An arginine, long and positively charged, juts from a helix of the target, a polymerase nucleotidyl transferase domain-containing protein from Hyphomicrobiales. The binding site takes in that helix, a nearby turn and a strand at the end of the chain. Facing it is a minibinder of 63 residues. All structures here are computed, and every gain or loss of binding is a prediction, not a measurement.

Target sequence: MVVTLAERKSRAIARLKAGFESATRSLAAYAATRGGRFVIFGSFARGDIHFDSDCDVMVDFPTNLARDARDAAETILREHGLKPDVHLAAEVSESLMLRVRRDGVVLP

Starting binder: DIDEAIALSIFRQFTGQSEEAFRAFLAGVARGSASIEDVVARLPENPRWLFRRFVEAVLRRSQ

Here is the predicted structure of the unmutated complex.
């Protein structure tokens, strides 16, 4: 039985969504135990996920914790089959911050 | 537990309502006196799918 290209893409997107749900749990748990916040935004936060989508995450942790949190977020995302695109809040441009503030999802 | 924290975060962020209001909402849905979709319809489009997913996860675990 040959599955169509459309069916293969649909299955890949479903796997990405499931991985994202699991990653969201791990990100929220990490932030809760360390006293910081992750903010998910972009196509994954919107649910508008394409085969090649990056998973956008902003790291909003105290300065002394931020780099470890970025590394943890990248590890968590990769462990769940996602392509990380992780930004330190201090390094985010104003235009990107406007997008994050508009519809970013704060974790925890 | 963590599913509830995520759903609460979305609820507070996008409705501005309290944790008490969120728990009353969950209790209402569990009893059948409230609908997830009544809250979802009032959210901006983007967070709707995550809110629905995590509220559903919370409700499944409480059964």
């Amino acid at each position: 039985m040959v599955v169509t290209l459309a069916e293969r893409k649909s299955r890949a997107i479903a796997r990405l969504k499931a991985g994202f749900e699991s990653a969201t749990r791990s990100l929220a748990a990490y932030a809760a135990t360390r006293g910081g916040r992750f903010v998910i935004f972009g196509s994954f936060a919107r649910g508008d996920i394409h085969f090649d989508s990056d998973c956008d995450v902003m790291v909003d942790f105290p300065t002394n914790l931020a780099r470890d949190a970025r590394d943890a977020a990248e590890t968590i995302l990769r462990e769940h089959g996602l392509k990380p695109d992780v930004h330190l809040a201090a390094e985010v441009s104003e235009s990107l911050m406007l997008r994050v503030r508009r519809d970013g999802v704060v974790l925890p | 537990d963590i599913d509830e924290a995520i759903a609460l975060s979305i609820f507070r962020q996008f409705t501005g309502q309290s944790e008490e209001a969120f728990r009353a909402f969950l209790a209402g849905v569990a009893r059948g006196s409230a609908s997830i979709e009544d809250v979802v319809a009032r959210l901006p489009e983007n967070p709707r799918w995550l809110f629905r997913r995590f509220v559903e996860a919370v409700l499944r675990r409480s059964q």

The arginine is the target's Arg25. It shares its helix with Lys17, Phe20, Glu21, Thr24, Ala28 and Ala29, while Gly104 to Pro108 form the strand and its flanks. The binder meets these with its first helix, which carries Ile2 through Gln13, and its fourth, which carries Asn46 through Phe54. Each mutant is made from the working design, the best so far, and compared with it. Mutations always refer to the binder.

Should we worry that Asn46Gly might wreck binding?

Result: No, it is predicted to enhance binding. Asn46, in the fourth helix, rests against the target's Arg46 and Asp103 and hydrogen-bonds to the latter. Glycine gives up those contacts but forms a backbone-to-backbone hydrogen bond with the target's Arg46. Nearby, the binder's Phe14 reaches target Val105, and its Trp49 gains contact with target Glu21 while losing a hydrogen bond to the backbone of target Phe44. Removing the side chain plausibly lets the two main chains approach. Gly46 joins the working design.

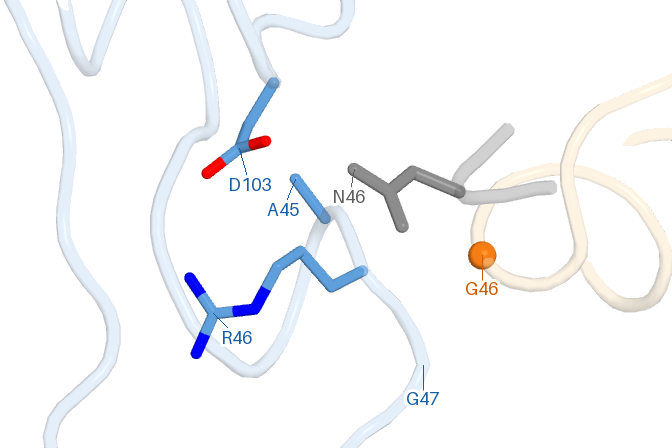
Asn46Gly beside the target's Ala45, Arg46, Gly47 and Asp103, with the old side chain gray, the new residue orange and the target's residues blue. Throughout, dashed lines are the polar contacts of just the one model drawn; the text counts only contacts that most of the models share.

Will Gln13Met with Arg53Val let the binder engage the target more strongly?

Result: No, far less strongly, by prediction. Gln13, in the first helix, hydrogen-bonds to the backbone of the target's Gly104 and Val106, whereas methionine merely lies against Gly104. In the fourth helix, valine still touches target Glu21 but cannot keep the salt bridge that Arg53 makes with it. Both mutations replace polar pairing with plain contact, and either could account for the loss.

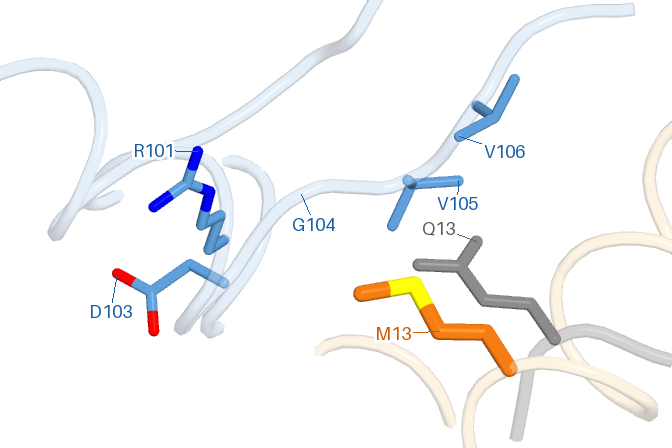
Gln13Met beside the target's Gly104, Val105 and Val106.

If Trp49Pro were the only difference from the working design, would binding remain the same?

Result: No, it is expected to decrease sharply. The broad ring of Trp49 lies against the target's Lys17 and Glu21, whose side chains offer hydrocarbon stems beneath their charged tips. Proline only grazes Glu21. It also lacks the backbone NH that helices use for hydrogen bonding, so lost surface and a disturbed fourth helix may both contribute.

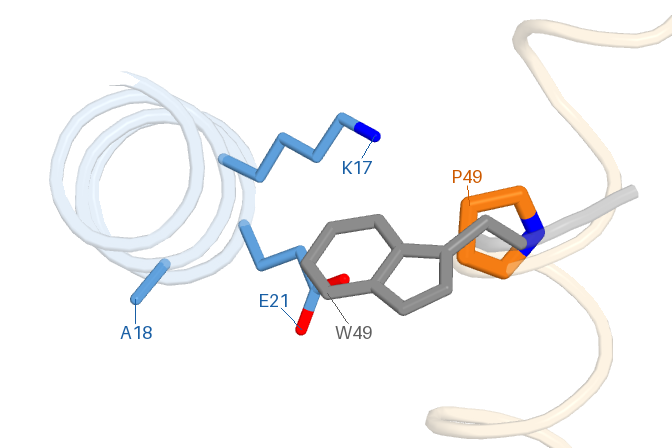
Trp49Pro beside the target's Lys17, Ala18 and Glu21.

How would you rate Ile2Met with Ile6His as a modification to binding?

Result: Very harmful, the prediction says. In the first helix, Ile2 covers the target's Arg25, Ala28 and Ala29, and Ile6 sits against Thr24 and Ala28. The mutant has no reliable modelled placement, so its new contacts are unknown. Flexible methionine and polar histidine may suit this alanine-lined surface less well than isoleucine does, but their effects cannot be separated.

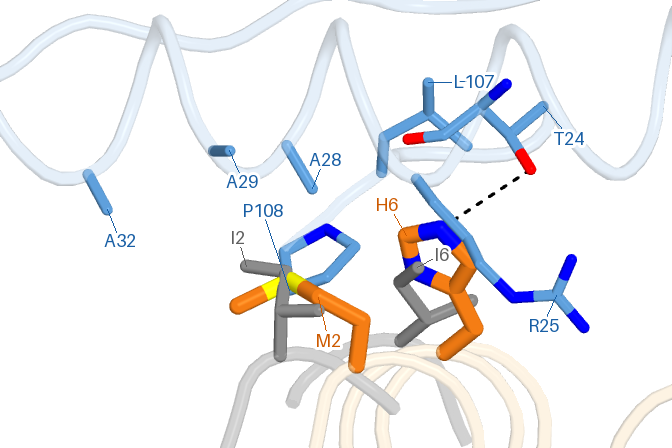
Ile2Met and Ile6His beside the target's Thr24, Arg25, Ala28 and Ala29.

Does Ile6Tyr with Gly46Thr favour or disfavour binding?

Result: It strongly disfavours predicted binding. Tyrosine puts a large ring where Ile6 fits against the target's Thr24 and Ala28, and threonine adds a branched side chain where Gly46 meets the backbone of target Arg46. Crowding at either spot is a reasonable guess, though the way this mutant docks is too uncertain to confirm it.

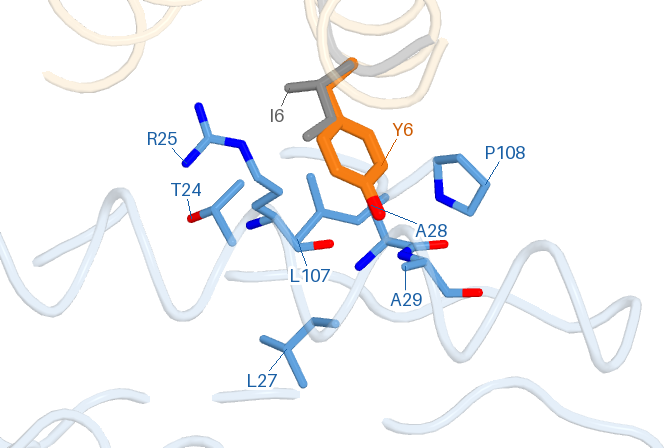
Ile6Tyr, laid onto the earlier design's pose, beside the target's Thr24, Ala28 and Leu107.

Is there reason to fear that Gly46Phe might spoil binding?

Result: Yes, binding is predicted to worsen greatly. The new ring does lie against the target's Arg46, but the backbone hydrogen bond to that residue disappears, and the binder's Trp49 loses touch with target Glu21. With only one mutation present, we can infer that bulk here costs more than its added contact repays.

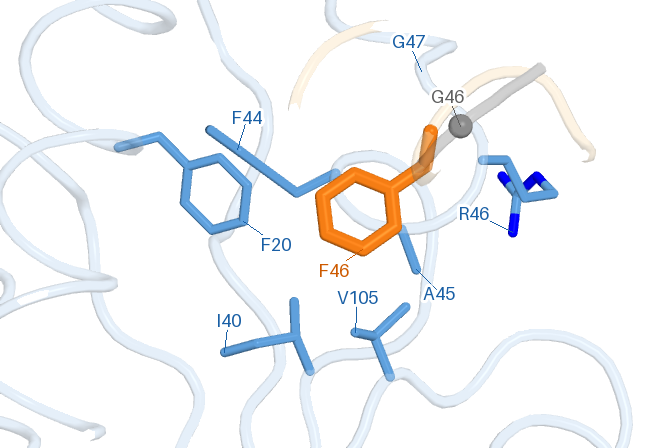
Gly46Phe beside the target's Ala45, Arg46 and Gly47.

Will Ile2Thr give the binder a firmer hold?

Result: No, the predicted hold is weaker. Threonine is branched like isoleucine but shorter and partly polar. It keeps contact with the target's Arg25 and loses Ala28 and Ala29. Those alanine methyl groups apparently need a longer nonpolar side chain to cover them.

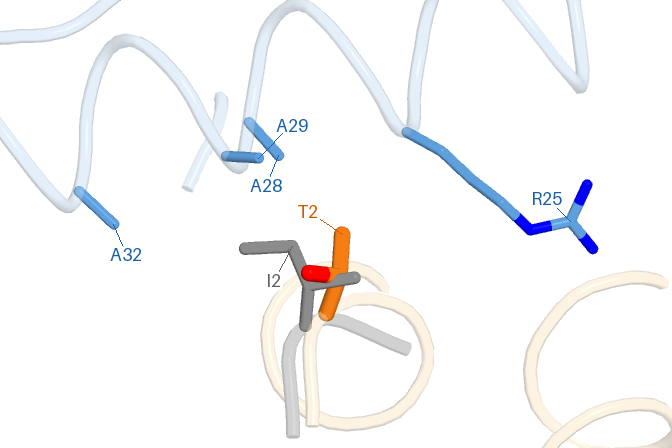
Ile2Thr beside the target's Arg25, Ala28 and Ala29.

If Gln13Ala and Phe54Leu were the only differences, would binding stay as it is?

Result: No, it is predicted to fall steeply. Alanine has no side-chain amide with which to bond to the backbone of the target's Gly104 and Val106. Leucine replaces a flat ring that lies across target Glu21, Thr24 and Arg25. No dependable bound arrangement emerges, and we cannot tell which mutation matters more.

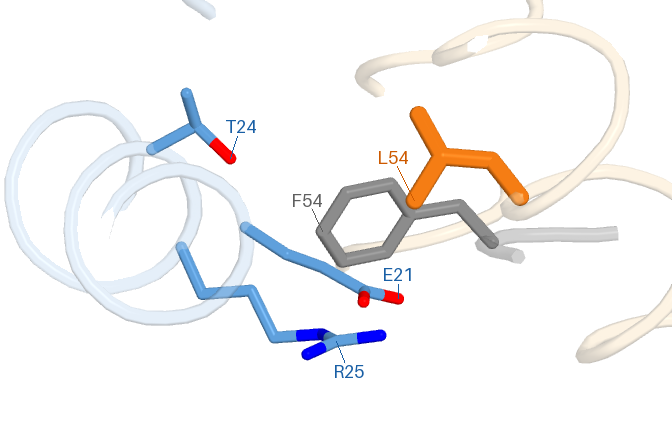
Phe54Leu beside the target's Glu21, Thr24 and Arg25.

What rating would you give Ala5Gly with Leu50Ala?

Result: Most likely very harmful to modelled binding. Ala5 has no steady contact with the target, but glycine tends to loosen a helix. Leu50, in the fourth helix, makes a hydrophobic contact with the target's Phe20, which alanine may be too short to keep. Both explanations are tentative, since the mutant's position on the target is unresolved.

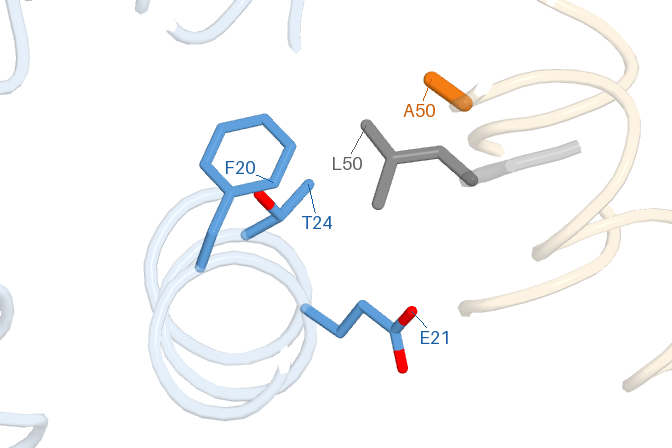
Leu50Ala beside the target's Phe20, Glu21 and Thr24.

Does Leu50Val work for binding or against it?

Result: It is predicted to work heavily against it. Valine still touches the target's Phe20 and adds Val105, so its own contacts do not explain the loss. Around it, the binder's Phe14 leaves Val105, and Trp49 shifts from target Glu21 toward target Gly47 and Ile49. The shorter side chain, branched close to the backbone, may seat the fourth helix differently.

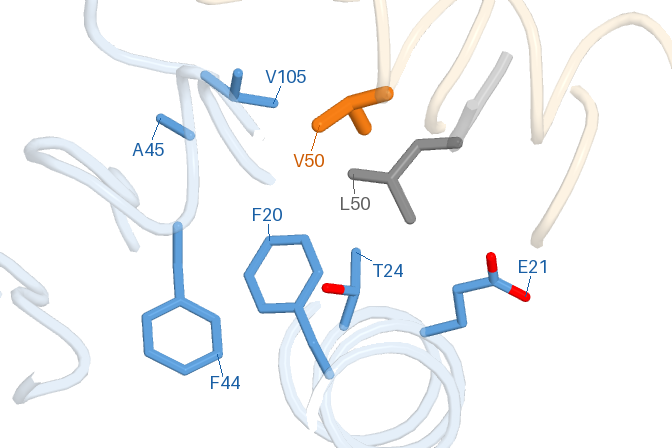
Leu50Val beside the target's Phe20 and Val105.

Should we be concerned that Ile2Ala might damage binding?

Result: Yes, a large loss is predicted. Like threonine, alanine keeps the target's Arg25 but no longer reaches Ala28 or Ala29. The smallest of these three side chains fares worst, which supports the inference that position 2 needs enough nonpolar bulk to span the patch.

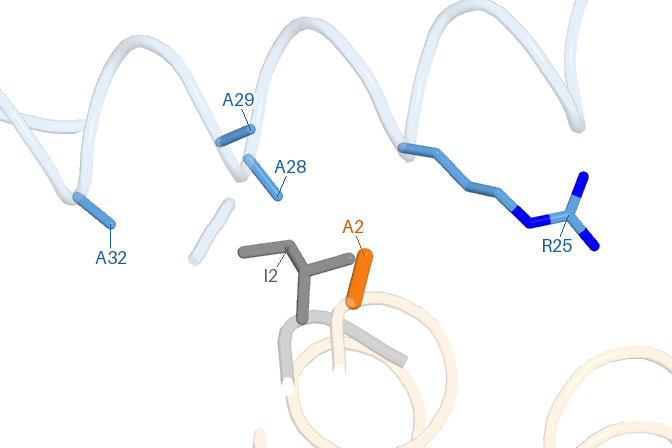
Ile2Ala beside the target's Arg25, Ala28 and Ala29.

Will Ser35Pro with Phe54His let the binder engage the target more strongly?

Result: Yes, more strongly, according to the prediction. Position 35 lies in a loop and makes no steady target contact as either residue, although proline may stiffen the loop. Histidine at 54 gives up phenylalanine's contact with target Glu21, stays against Arg25 and adds a hydrogen bond to Thr24. A ring with polar nitrogens seems well matched to that threonine's hydroxyl. The first helix also gains contacts, with Asp3 against target Arg25, Ile6 against Leu107 and Ser9 against Pro108. Neither mutation is tested alone, so the credit belongs to the pair, and both enter the working design.

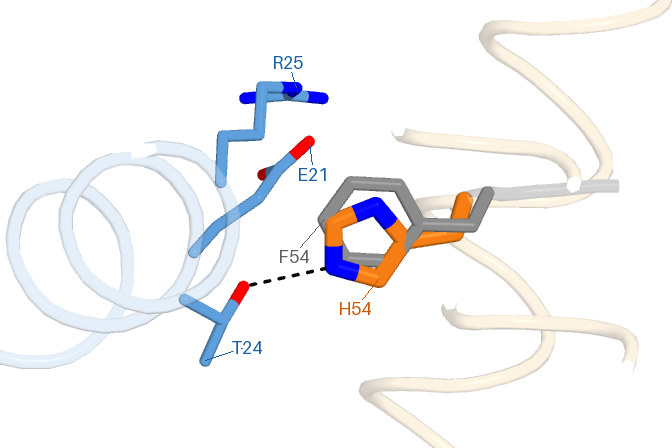
Phe54His beside the target's Glu21, Thr24 and Arg25.

If Ile2Asp and Leu50Asp were the only differences from this new working design, would binding be unchanged?

Result: No, it is expected to drop greatly. Ile2 covers the target's Arg25, Ala28 and Ala29, and Leu50 now touches both Phe20 and Thr24. Aspartate brings a short, charged side chain to each largely nonpolar spot, where shedding water would be costly. That is a likely reason, but the mutant yields no trustworthy complex to inspect.

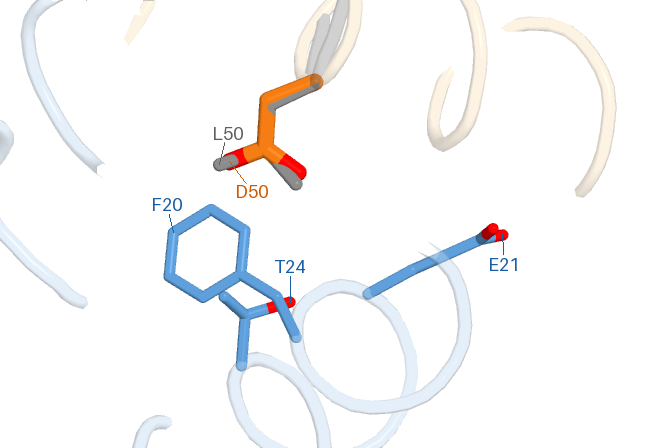
Leu50Asp, laid onto the earlier design's pose, beside the target's Phe20, Glu21 and Thr24.

How would you rate Glu45Val with Arg53Lys?

Result: Very harmful to predicted binding. Position 45 only brushes the target's Arg46, before and after. Lysine at 53 keeps the positive charge and still lies against target Glu21, yet the salt bridge is gone, as is the contact of the binder's Trp49 with Glu21. Arginine's longer reach and forked tip may be what the pairing needs, though valine at 45 could also be responsible.

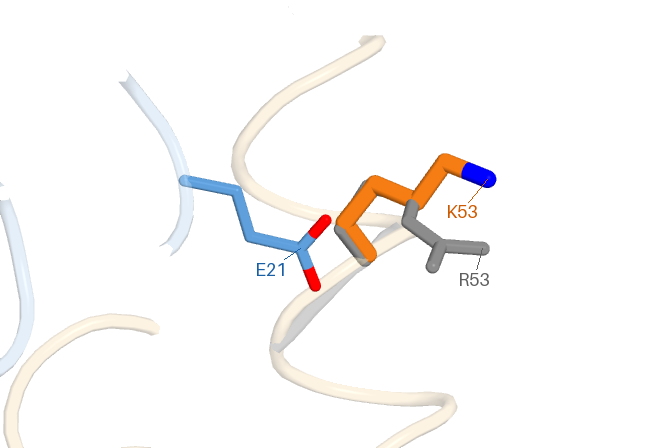
Arg53Lys beside the target's Glu21.

Does Arg53Tyr favour or disfavour binding?

Result: It disfavours binding in the prediction. Tyrosine lies against the target's Glu21 and Arg25 and hydrogen-bonds to Arg25, while the binder's Trp49 gains a hydrogen bond to Glu21. However, the salt bridge is lost, and the binder's Ile6 and His54 no longer rest on Arg25. Every replacement tried at 53 loses that bridge, and this lone mutation suggests that new neutral contacts do not fully make up for it.

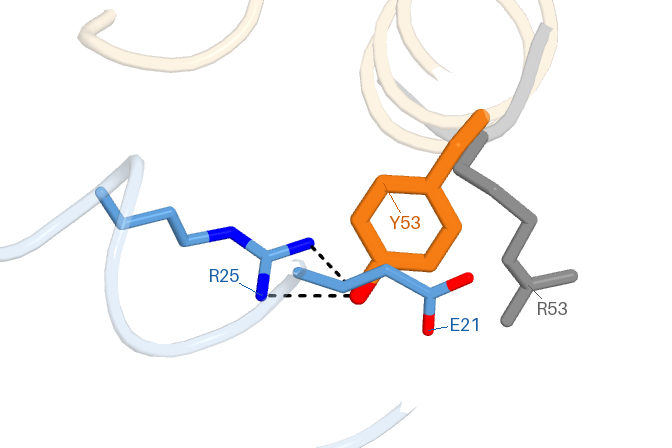
Arg53Tyr beside the target's Glu21 and Arg25.

Should we worry that Ala57Asp might undermine binding?

Result: Yes, binding is predicted to become much worse. Ala57, farther along the fourth helix, makes only glancing contact with the target's Arg25. Aspartate forms a salt bridge with that arginine but also brings its negative charge close to target Glu21. The repulsion probably outweighs the attraction, a reminder to check all the neighbours of a new charge.

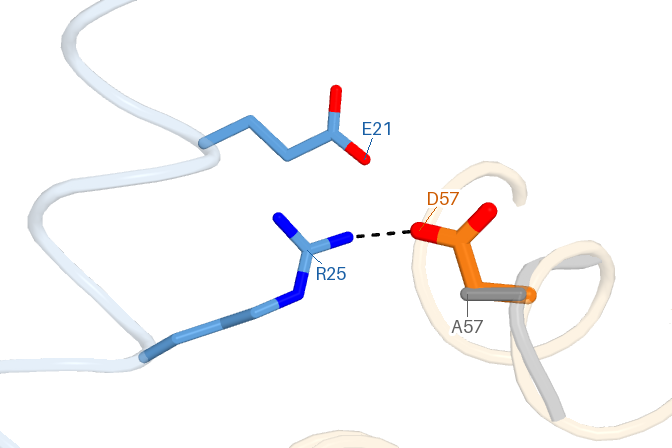
Ala57Asp beside the target's Glu21 and Arg25.

Will Gln13Leu with Gly46Tyr tighten the binder's grip?

Result: No, the predicted grip is far weaker. Leucine cannot make the hydrogen bonds that Gln13 forms with the backbone of the target's Gly104 and Val106. Tyrosine adds a ring where Gly46 now just skims target Ala45, Arg46 and Gly47. The mutant cannot be placed with confidence. The earlier phenylalanine at 46 makes the ring a suspect, without clearing the leucine.

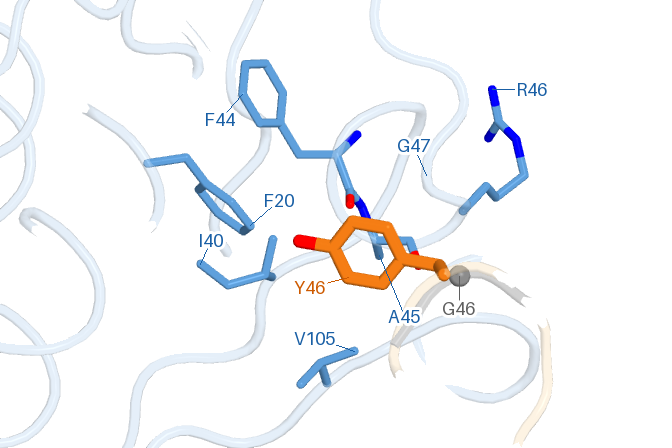
Gly46Tyr, laid onto the earlier design's pose, beside the target's Ala45, Arg46 and Gly47.

If Gly46Val were the only difference, would binding remain the same?

Result: No, a large decrease is predicted. Valine presses on the target's Ala45 and Gly47, where glycine makes only light contact. Meanwhile the binder's Trp49 loses target Glu21 and picks up Phe20, and its Ser9 no longer rests against Pro108. Even a modest side chain here seems to nudge the binder out of position.

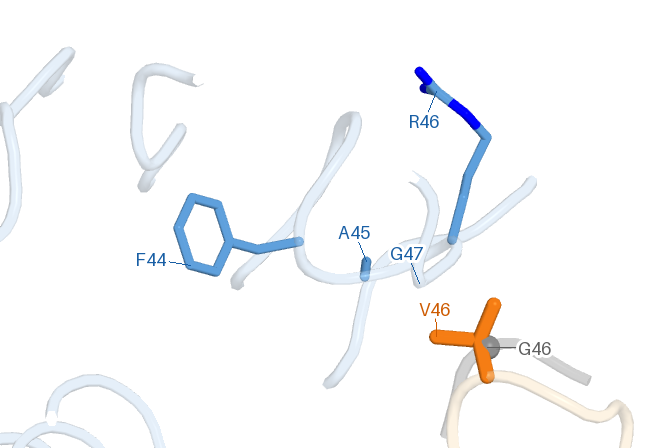
Gly46Val beside the target's Ala45, Arg46 and Gly47.

The best design overall carries Ser35Pro, Asn46Gly and Phe54His. It is predicted to bind far better than the starting binder, and its interface is modelled with confidence.

Final binder: DIDEAIALSIFRQFTGQSEEAFRAFLAGVARGSAPIEDVVARLPEGPRWLFRRHVEAVLRRSQ

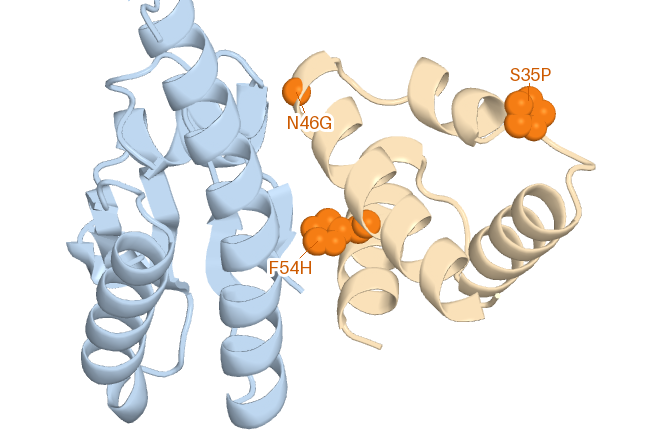
The whole final complex, with the target pale blue, the binder pale orange and the side chains that differ from the start shown as orange spheres.

What does this target want from a binder? On the first helix, the predictions favour a sizeable nonpolar side chain, isoleucine, at position 2 to cover the target's Ala28 and Ala29. They also support keeping Ile6 beside it and Gln13 to hydrogen-bond with the target strand's backbone, although those two are changed only in paired mutations. The binder's Asp3 pairs with target Arg25, Ser9 bonds to the strand's backbone, and Ile10 and Phe14 meet target Val105, but none of these is tested.

On the fourth helix, the predictions favour glycine at 46, tryptophan at 49 against the target's Lys17 and Glu21, leucine at 50 against Phe20, and arginine at 53 for the salt bridge to Glu21. Histidine at 54, bonding to target Thr24, is favoured in company with proline at 35. They argue against adding a side chain at 46, shrinking 2 or 50, putting proline at 49, giving up the salt bridge at 53, or placing an acid at 57, where reaching the target's Arg25 also means approaching its Glu21.